# A nanobody against bacterial ammonia monooxygenase

The target, bacterial ammonia monooxygenase or possibly one domain of it: MSKLLRIENNDGDTVGYMYFCPGCKSHHAPYIRPYKSPNGASWDFNGNEVKPTFSPSILTRVERSDGKLMVCHSFVTDGNIQYLDDCTHKLAGQTVPIPESD

The starting nanobody (VHH): DVQLVESGGGLVQPGGSLRLSCVASGFTLSSNAMGWVRQAPGKGLEWVSEISRDGSTKYADSVKGRFAISRDNAKNTLYLQMNRLKPEDTAVYYCARGESVPRGIEYAGQGTQVTVSS

A model of the two together, with the target as the first chain:
Amino acid sequence: MSKLLRIENNDGDTVGYMYFCPGCKSHHAPYIRPYKSPNGASWDFNGNEVKPTFSPSILTRVERSDGKLMVCHSFVTDGNIQYLDDCTHKLAGQTVPIPESD
Amino acid sequence: DVQLVESGGGLVQPGGSLRLSCVASGFTLSSNAMGWVRQAPGKGLEWVSEISRDGSTKYADSVKGRFAISRDNAKNTLYLQMNRLKPEDTAVYYCARGESVPRGIEYAGQGTQVTVSS
């Protein structure tokens, strides 16, 4: 049972993590310094895979078919997702635990 | 809302084939770089394949020549055709959205299980 899935490079380094977001019903994948996500972003990680904290906030934006943006914006602190009010999904403003995978 | 939903996994014998599907909802799949990543039991996530916005494709060495990524823009669906499957291909396969760099993930679906076993 874990909240995070490791992303590894060919050398076996953990370059990031993937977690399930109940608000998006999909996974997000913050990359940890010194590694970068596809858009060049990188996060500090507290080293605790059981109660993960990533800094700064995690922002995902997807251009919808209607031209509007889907936004998921959160802090991940001590294994919880604290959604900010600019999220476009139903969990905006709420805090929920990262689900563990079975 | 925006979603990626994978399907098409299952139990298959070595040497067999499967085609995975990933339906994108709420955004245009062809306007994004898309790919497949997988997690074998007890391992980290491994990049498998990607298709760029312009339709060019790339593959991990471990699957090159056996797997083919494609998309159907009319159905807003990404595919992974997997041929000559091996037990080491056993994994949960995730459909992923990324903007540019190979082996990048920004957003991935719930995954679909592929088990290759005699």

All structures and binding outcomes here are predicted, not measured. Residues are numbered sequentially along each chain, not by an antibody scheme.

## The site

The site consists mostly of target strands, including L5 to E8, K25 to H28 and T60 to R64, bordered by loops carrying A29, Y31, P38 and S65.

In the starting binder's third complementarity-determining region (CDR3), I105 rests against target I7 and A29, and Y107 against target C24, S26, H28 and M70. Framework residues Q39, L45 and Y94 gather around target L5, while binder V2 and F27 meet target V62. Each mutant is compared with the parent sequence, the best design up to that point.

## I105->R

I105->R, in CDR3, is predicted to be strongly deleterious. Isoleucine lies against target I7 and A29, with its backbone hydrogen-bonded to target Y31. With arginine, the binder cannot be placed reliably, probably because a long, charged side chain suits this nonpolar patch poorly.

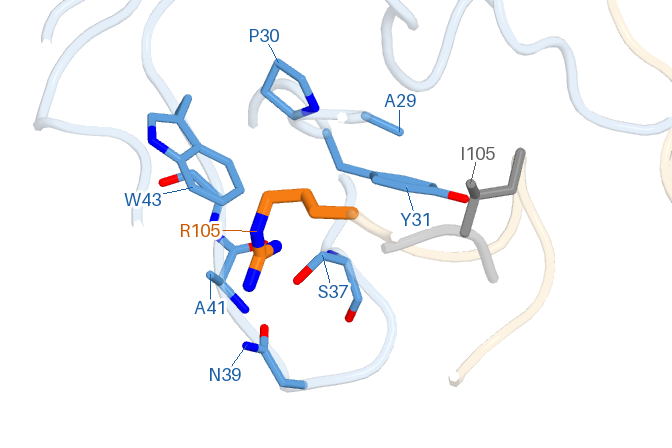
I105->R laid onto the parent's pose near target A29, Y31 and W43, with the old side chain gray, the new one orange and target residues blue. In every panel, a dashed line is a polar contact in that particular model; a bond that most other predictions lack is treated as absent in the text.

## E106->T

E106->T, one residue along, is predicted to be neutral and is not kept. Both side chains lean on target P38, and binder E99 now does so too. The negative charge at 106 appears dispensable.

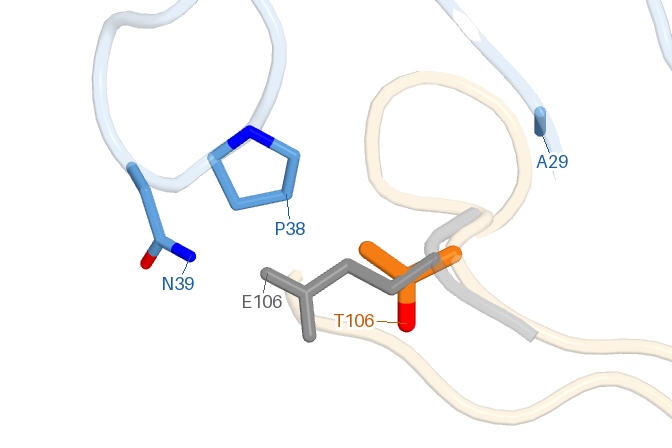
E106->T beside target A29, P38 and N39.

## P102->R

Predicted affinity increases with P102->R, in the middle of CDR3. Proline makes no lasting target contact, whereas arginine grazes target N10. Elsewhere, binder A108 gains packing against target M18, and binder R97 loses it against target V62. So light a touch hardly explains the gain; removing proline's backbone constraint may help the loop settle. R102 is carried forward.

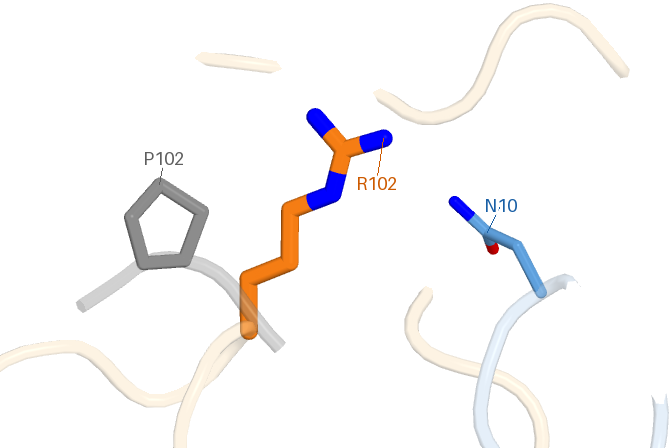
P102->R near target N10, with the old binder laid onto the new pose.

## R103->I

With R103->I, also in CDR3, predicted binding is weaker. Arginine brushes target Y31 and P38, but isoleucine reaches only Y31, and binder I105 loses the contact with target M18 that it makes in this parent. A shorter, branched side chain may span this target loop less well.

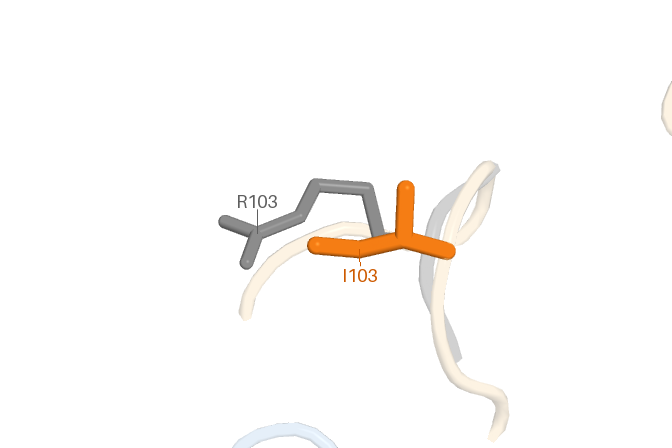
R103->I, with no target residue close enough to be drawn.

## V101->S

The V101->S mutant is less likely to bind, by the model. Neither residue at this CDR3 position steadily contacts the target. Binder R97 gains a hydrogen bond to the backbone of target R61 and packing against V62, while binder I105 loses target M18. The effect seems indirect, perhaps acting through loop shape.

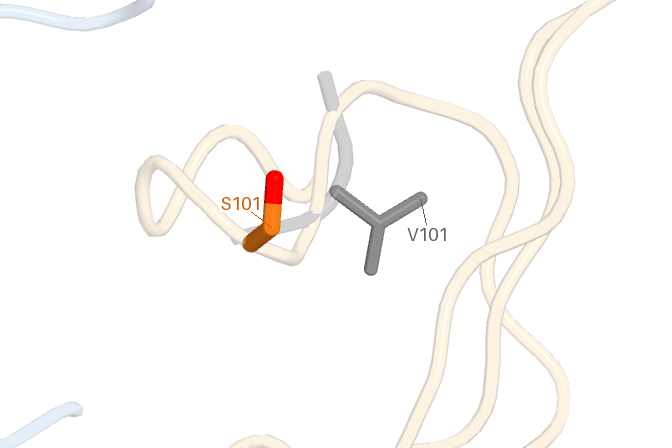
V101->S, with the old binder laid onto the new pose and no target residue near enough to show.

## R103->Y

R103->Y is predicted to be beneficial. Where arginine skims target Y31 and P38, tyrosine also reaches K36 and S37, though every contact remains light. Its broad, flat ring plausibly follows this loop better than flexible arginine or compact isoleucine. Y103 joins R102 in the parent sequence.

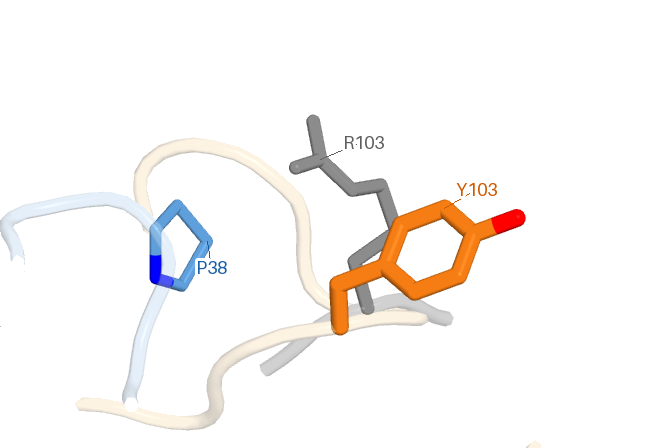
R103->Y next to target P38.

## L29->I

L29->I, in CDR1, leaves predicted affinity about the same. Neither isomer has a persistent partner on the target, so moving the branch point alters little. Leucine stays.

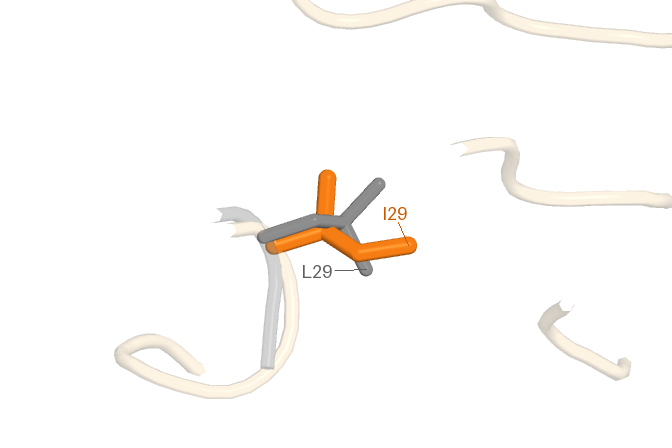
L29->I, with no target residue within drawing range.

## I105->N

Predicted binding is much weaker with I105->N. The parent's isoleucine sits against target M18 and A29 and makes a backbone hydrogen bond to Y31; the mutant has no dependable bound arrangement. Asparagine is uncharged and fairly close in size, which suggests that polarity is enough to spoil this contact.

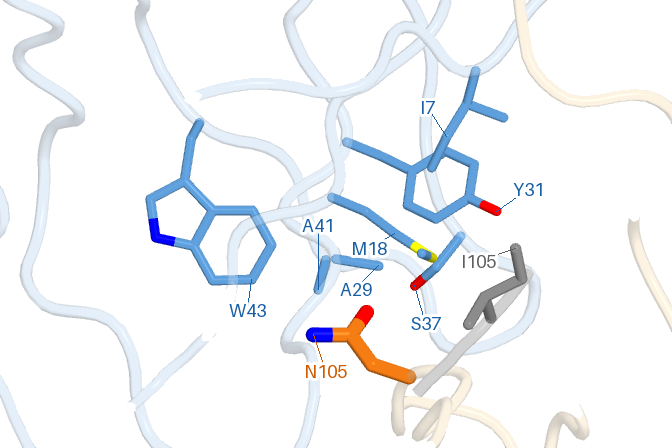
I105->N laid onto the parent's pose near target I7, M18, A29 and Y31.

## D54->S

The CDR2 change D54->S is predicted to be neutral. Neither aspartate nor serine engages the target steadily, so removing the charge costs no evident interaction. The parent keeps D54.

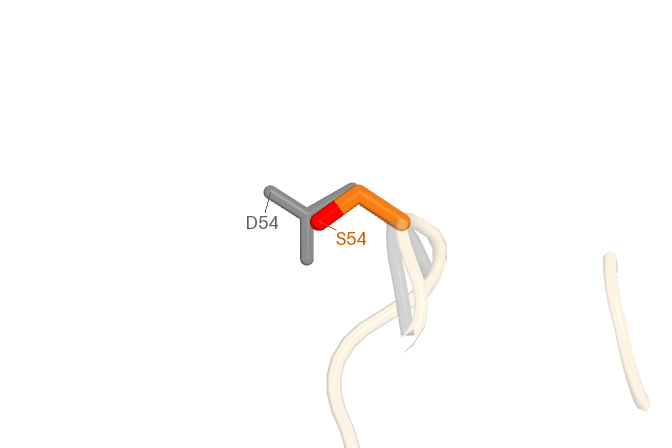
D54->S, with no target residue near enough to appear.

## G104->E

Predicted affinity decreases sharply with G104->E, in CDR3. Glycine lightly touches target Y31 and P38, whereas glutamate leaves the binder's position uncertain. Bulk, charge or lost backbone freedom could each be responsible.

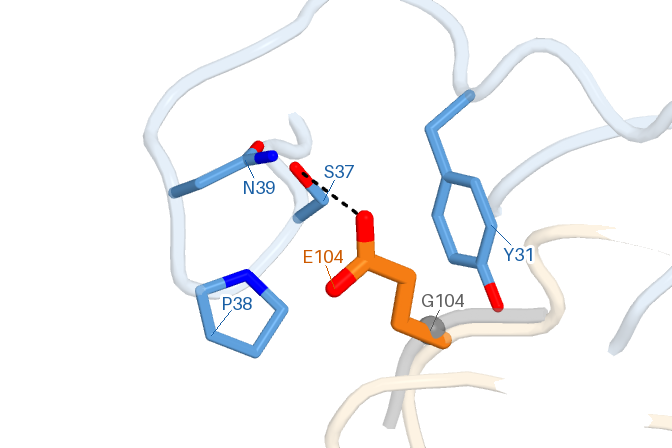
G104->E among target Y31, S37, P38 and N39.

## G104->A

G104->A makes the binder far less likely to bind, by the model. Glycine's faint contacts with target Y31 and P38 give way to packing against P38. Since a mere methyl group is so costly, the loop probably needs a backbone conformation or close approach that glycine allows. A firmer contact need not mean a better design.

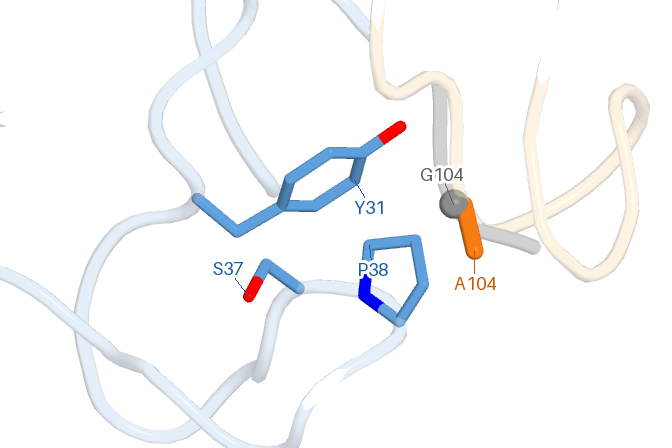
G104->A beside target Y31, S37 and P38.

## I105->M

I105->M is predicted to be highly deleterious. Methionine retains target M18 and the backbone hydrogen bond to Y31, but trades A29 for I7, and binder A108 loses its contact with target M18. Hydrophobicity alone seems insufficient; isoleucine's branched shape may matter as well.

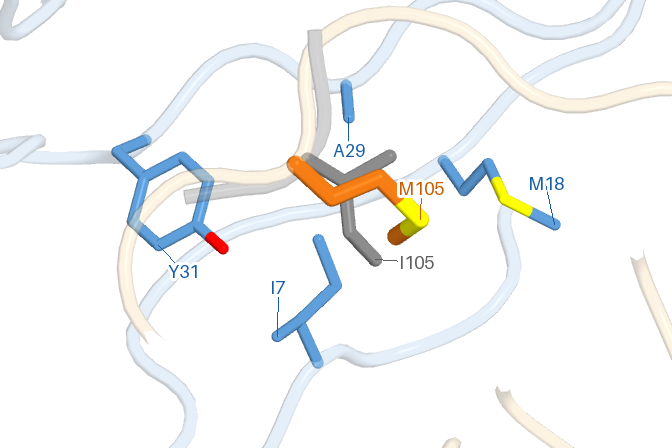
I105->M among target I7, M18, A29 and Y31.

## Y107->H

Y107->H, at the end of CDR3, greatly weakens predicted binding. Tyrosine nestles among target C24, S26, H28, T60 and M70 and hydrogen-bonds to S26. Histidine keeps only T60, and new packing between binder Y103 and target P38 does not compensate. The smaller ring apparently can neither fill the space nor replace the hydrogen bond.

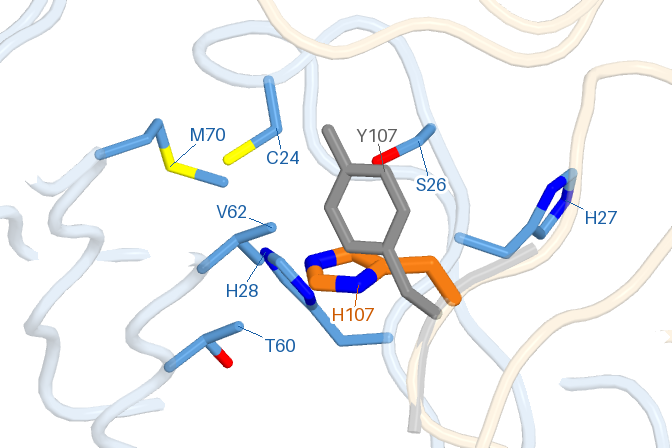
Y107->H with target C24, S26, H28, T60 and M70.

## I105->P

Predicted affinity falls steeply with I105->P. The backbone hydrogen bond to target Y31 survives, but packing against M18 and A29 disappears. Binder L45 also loses target L5, while binder E99 gains target N39. The hydrogen bond seems inadequate without the side-chain fit, and proline may also distort the loop.

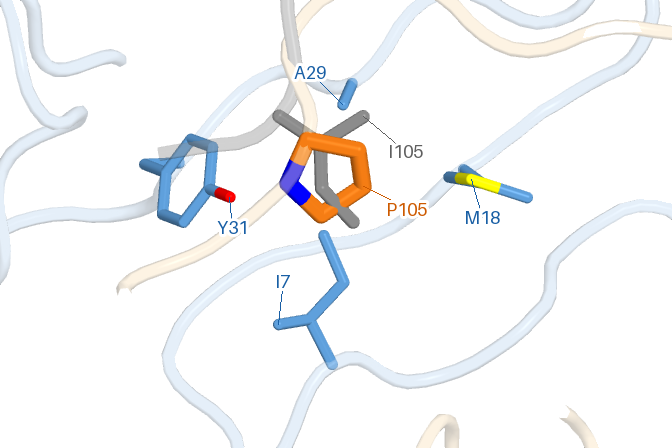
I105->P facing target I7, M18, A29 and Y31.

## E99->L

The E99->L mutant, altered early in CDR3, is much less likely to bind, by the model. Leucine presses against target P38 and N39, which glutamate only grazes. However, binder Y107 loses target T60 and binder A108 loses target M18. Closer contact here may pull the far end of CDR3 out of place.

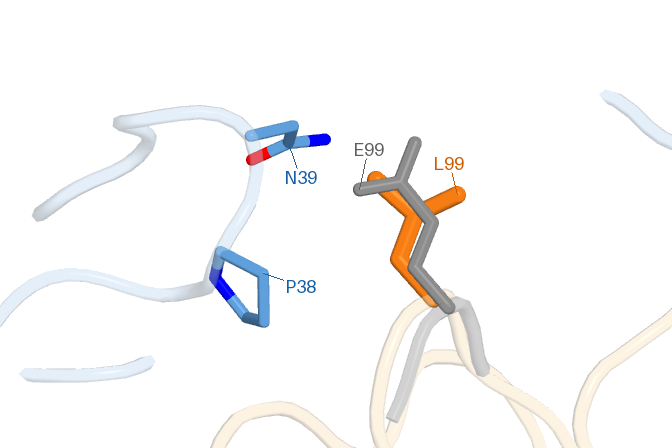
E99->L beside target P38 and N39.

## E106->D

Predicted binding is essentially unchanged by E106->D. In this parent, glutamate brushes target H27 and A29; aspartate adds light contact with H28 and T60. Binder R97 gains a hydrogen bond to the target R61 backbone and binder E99 settles against target P38, while binder I105 loses target M18. These shifts may offset one another, and E106 stays.

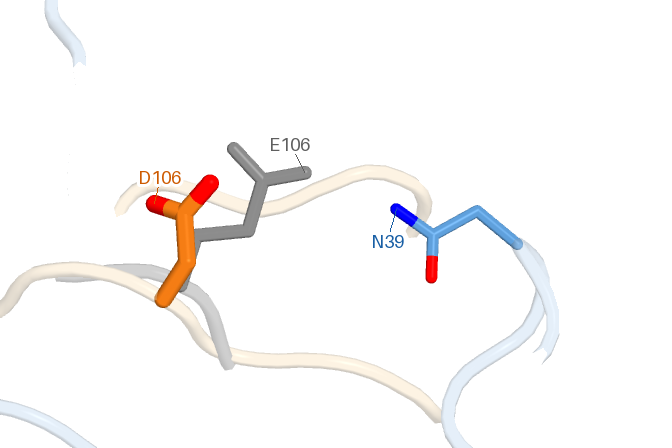
E106->D near target N39.

## G104->V

G104->V is predicted to be severely deleterious. With valine replacing the glycine that skims target Y31 and P38, no reliable complex emerges. As with alanine and glutamate, the likely problem is having a side chain here at all.

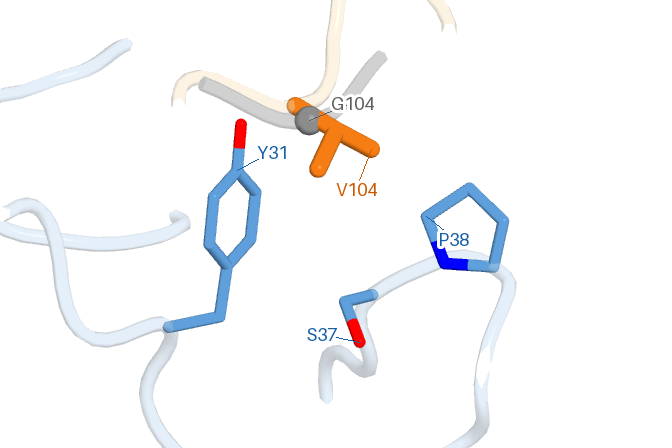
G104->V with target Y31, S37 and P38.

## G26->H

Predicted binding is stronger with G26->H, at the start of CDR1. The backbone-to-backbone hydrogen bond with target S65 persists, and the new ring lies against target R64. Binder Y103 also gains packing against target P38. Histidine probably helps by adding contact surface without disturbing the backbone pairing. H26 enters the parent sequence.

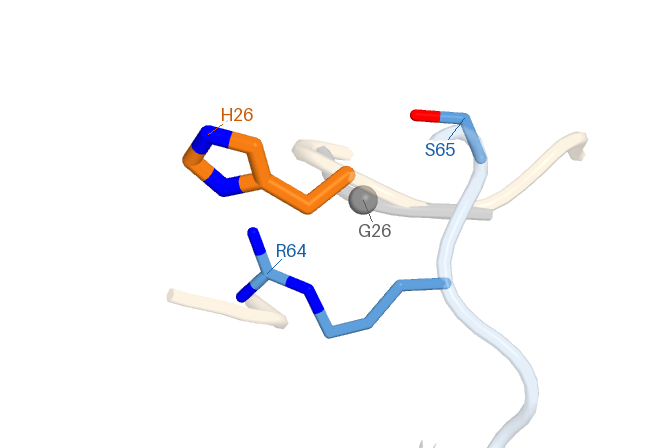
G26->H alongside target R64 and S65.

## I105->M in the H26 parent

In the updated parent, I105->M causes a large decrease in predicted affinity. This time methionine keeps target M18 and A29 but loses the backbone hydrogen bond to Y31. Binder Y103 and Q110 lose their packing against target P38 and F20, respectively. In both backgrounds, the unbranched side chain appears to unsettle neighbouring contacts.

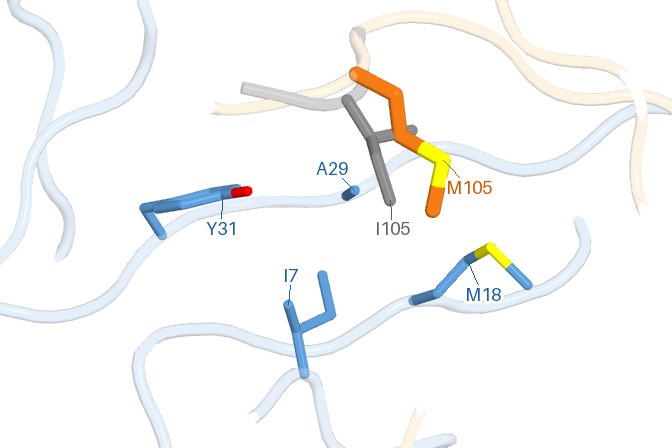
I105->M shown with target I7, M18, A29 and Y31.

## What the target wants from a binder

The best design combines G26->H, P102->R and R103->Y: DVQLVESGGGLVQPGGSLRLSCVASHFTLSSNAMGWVRQAPGKGLEWVSEISRDGSTKYADSVKGRFAISRDNAKNTLYLQMNRLKPEDTAVYYCARGESVRYGIEYAGQGTQVTVSS

Its predicted binding is much stronger than that of the starting nanobody. The interface is modelled with confidence and includes a salt bridge between binder D1 and target R64.

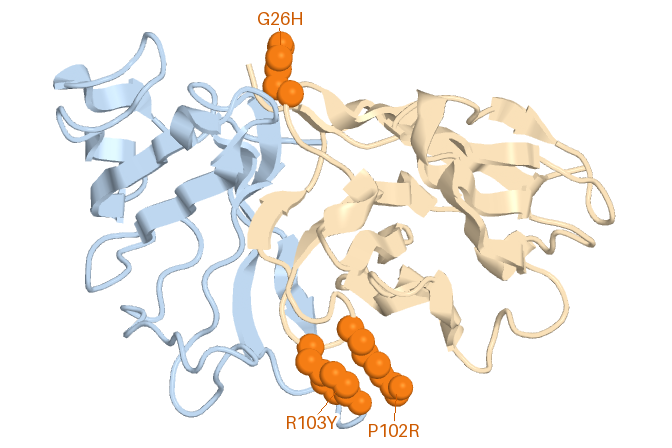
The final complex, with the target pale blue, the binder pale orange and the changed side chains H26, R102 and Y103 as orange spheres.

The predictions favor a precisely fitted CDR3. They call for glycine at 104, beside target Y31 and P38; isoleucine at 105, against target M18 and A29; and tyrosine at 107, packed among the target strands and hydrogen-bonded to S26. Binder L45 and Y94 add nonpolar contact, and backbone hydrogen bonds link binder L45 to target R6 and binder A108 and G109 to target H27, although no mutant tests these positions.

Predicted gains come at the rim: histidine at 26 against target R64, tyrosine at 103 against target P38, and arginine in place of proline at 102. Binder positions 29, 54 and 106 tolerate the changes tried without benefit.

The predictions disfavor a side chain at 104, a charged, polar or differently shaped residue at 105, histidine at 107 and isoleucine at 103. They also argue against leucine at 99 and serine at 101, where the original residues have little direct contact but may help hold CDR3 in shape.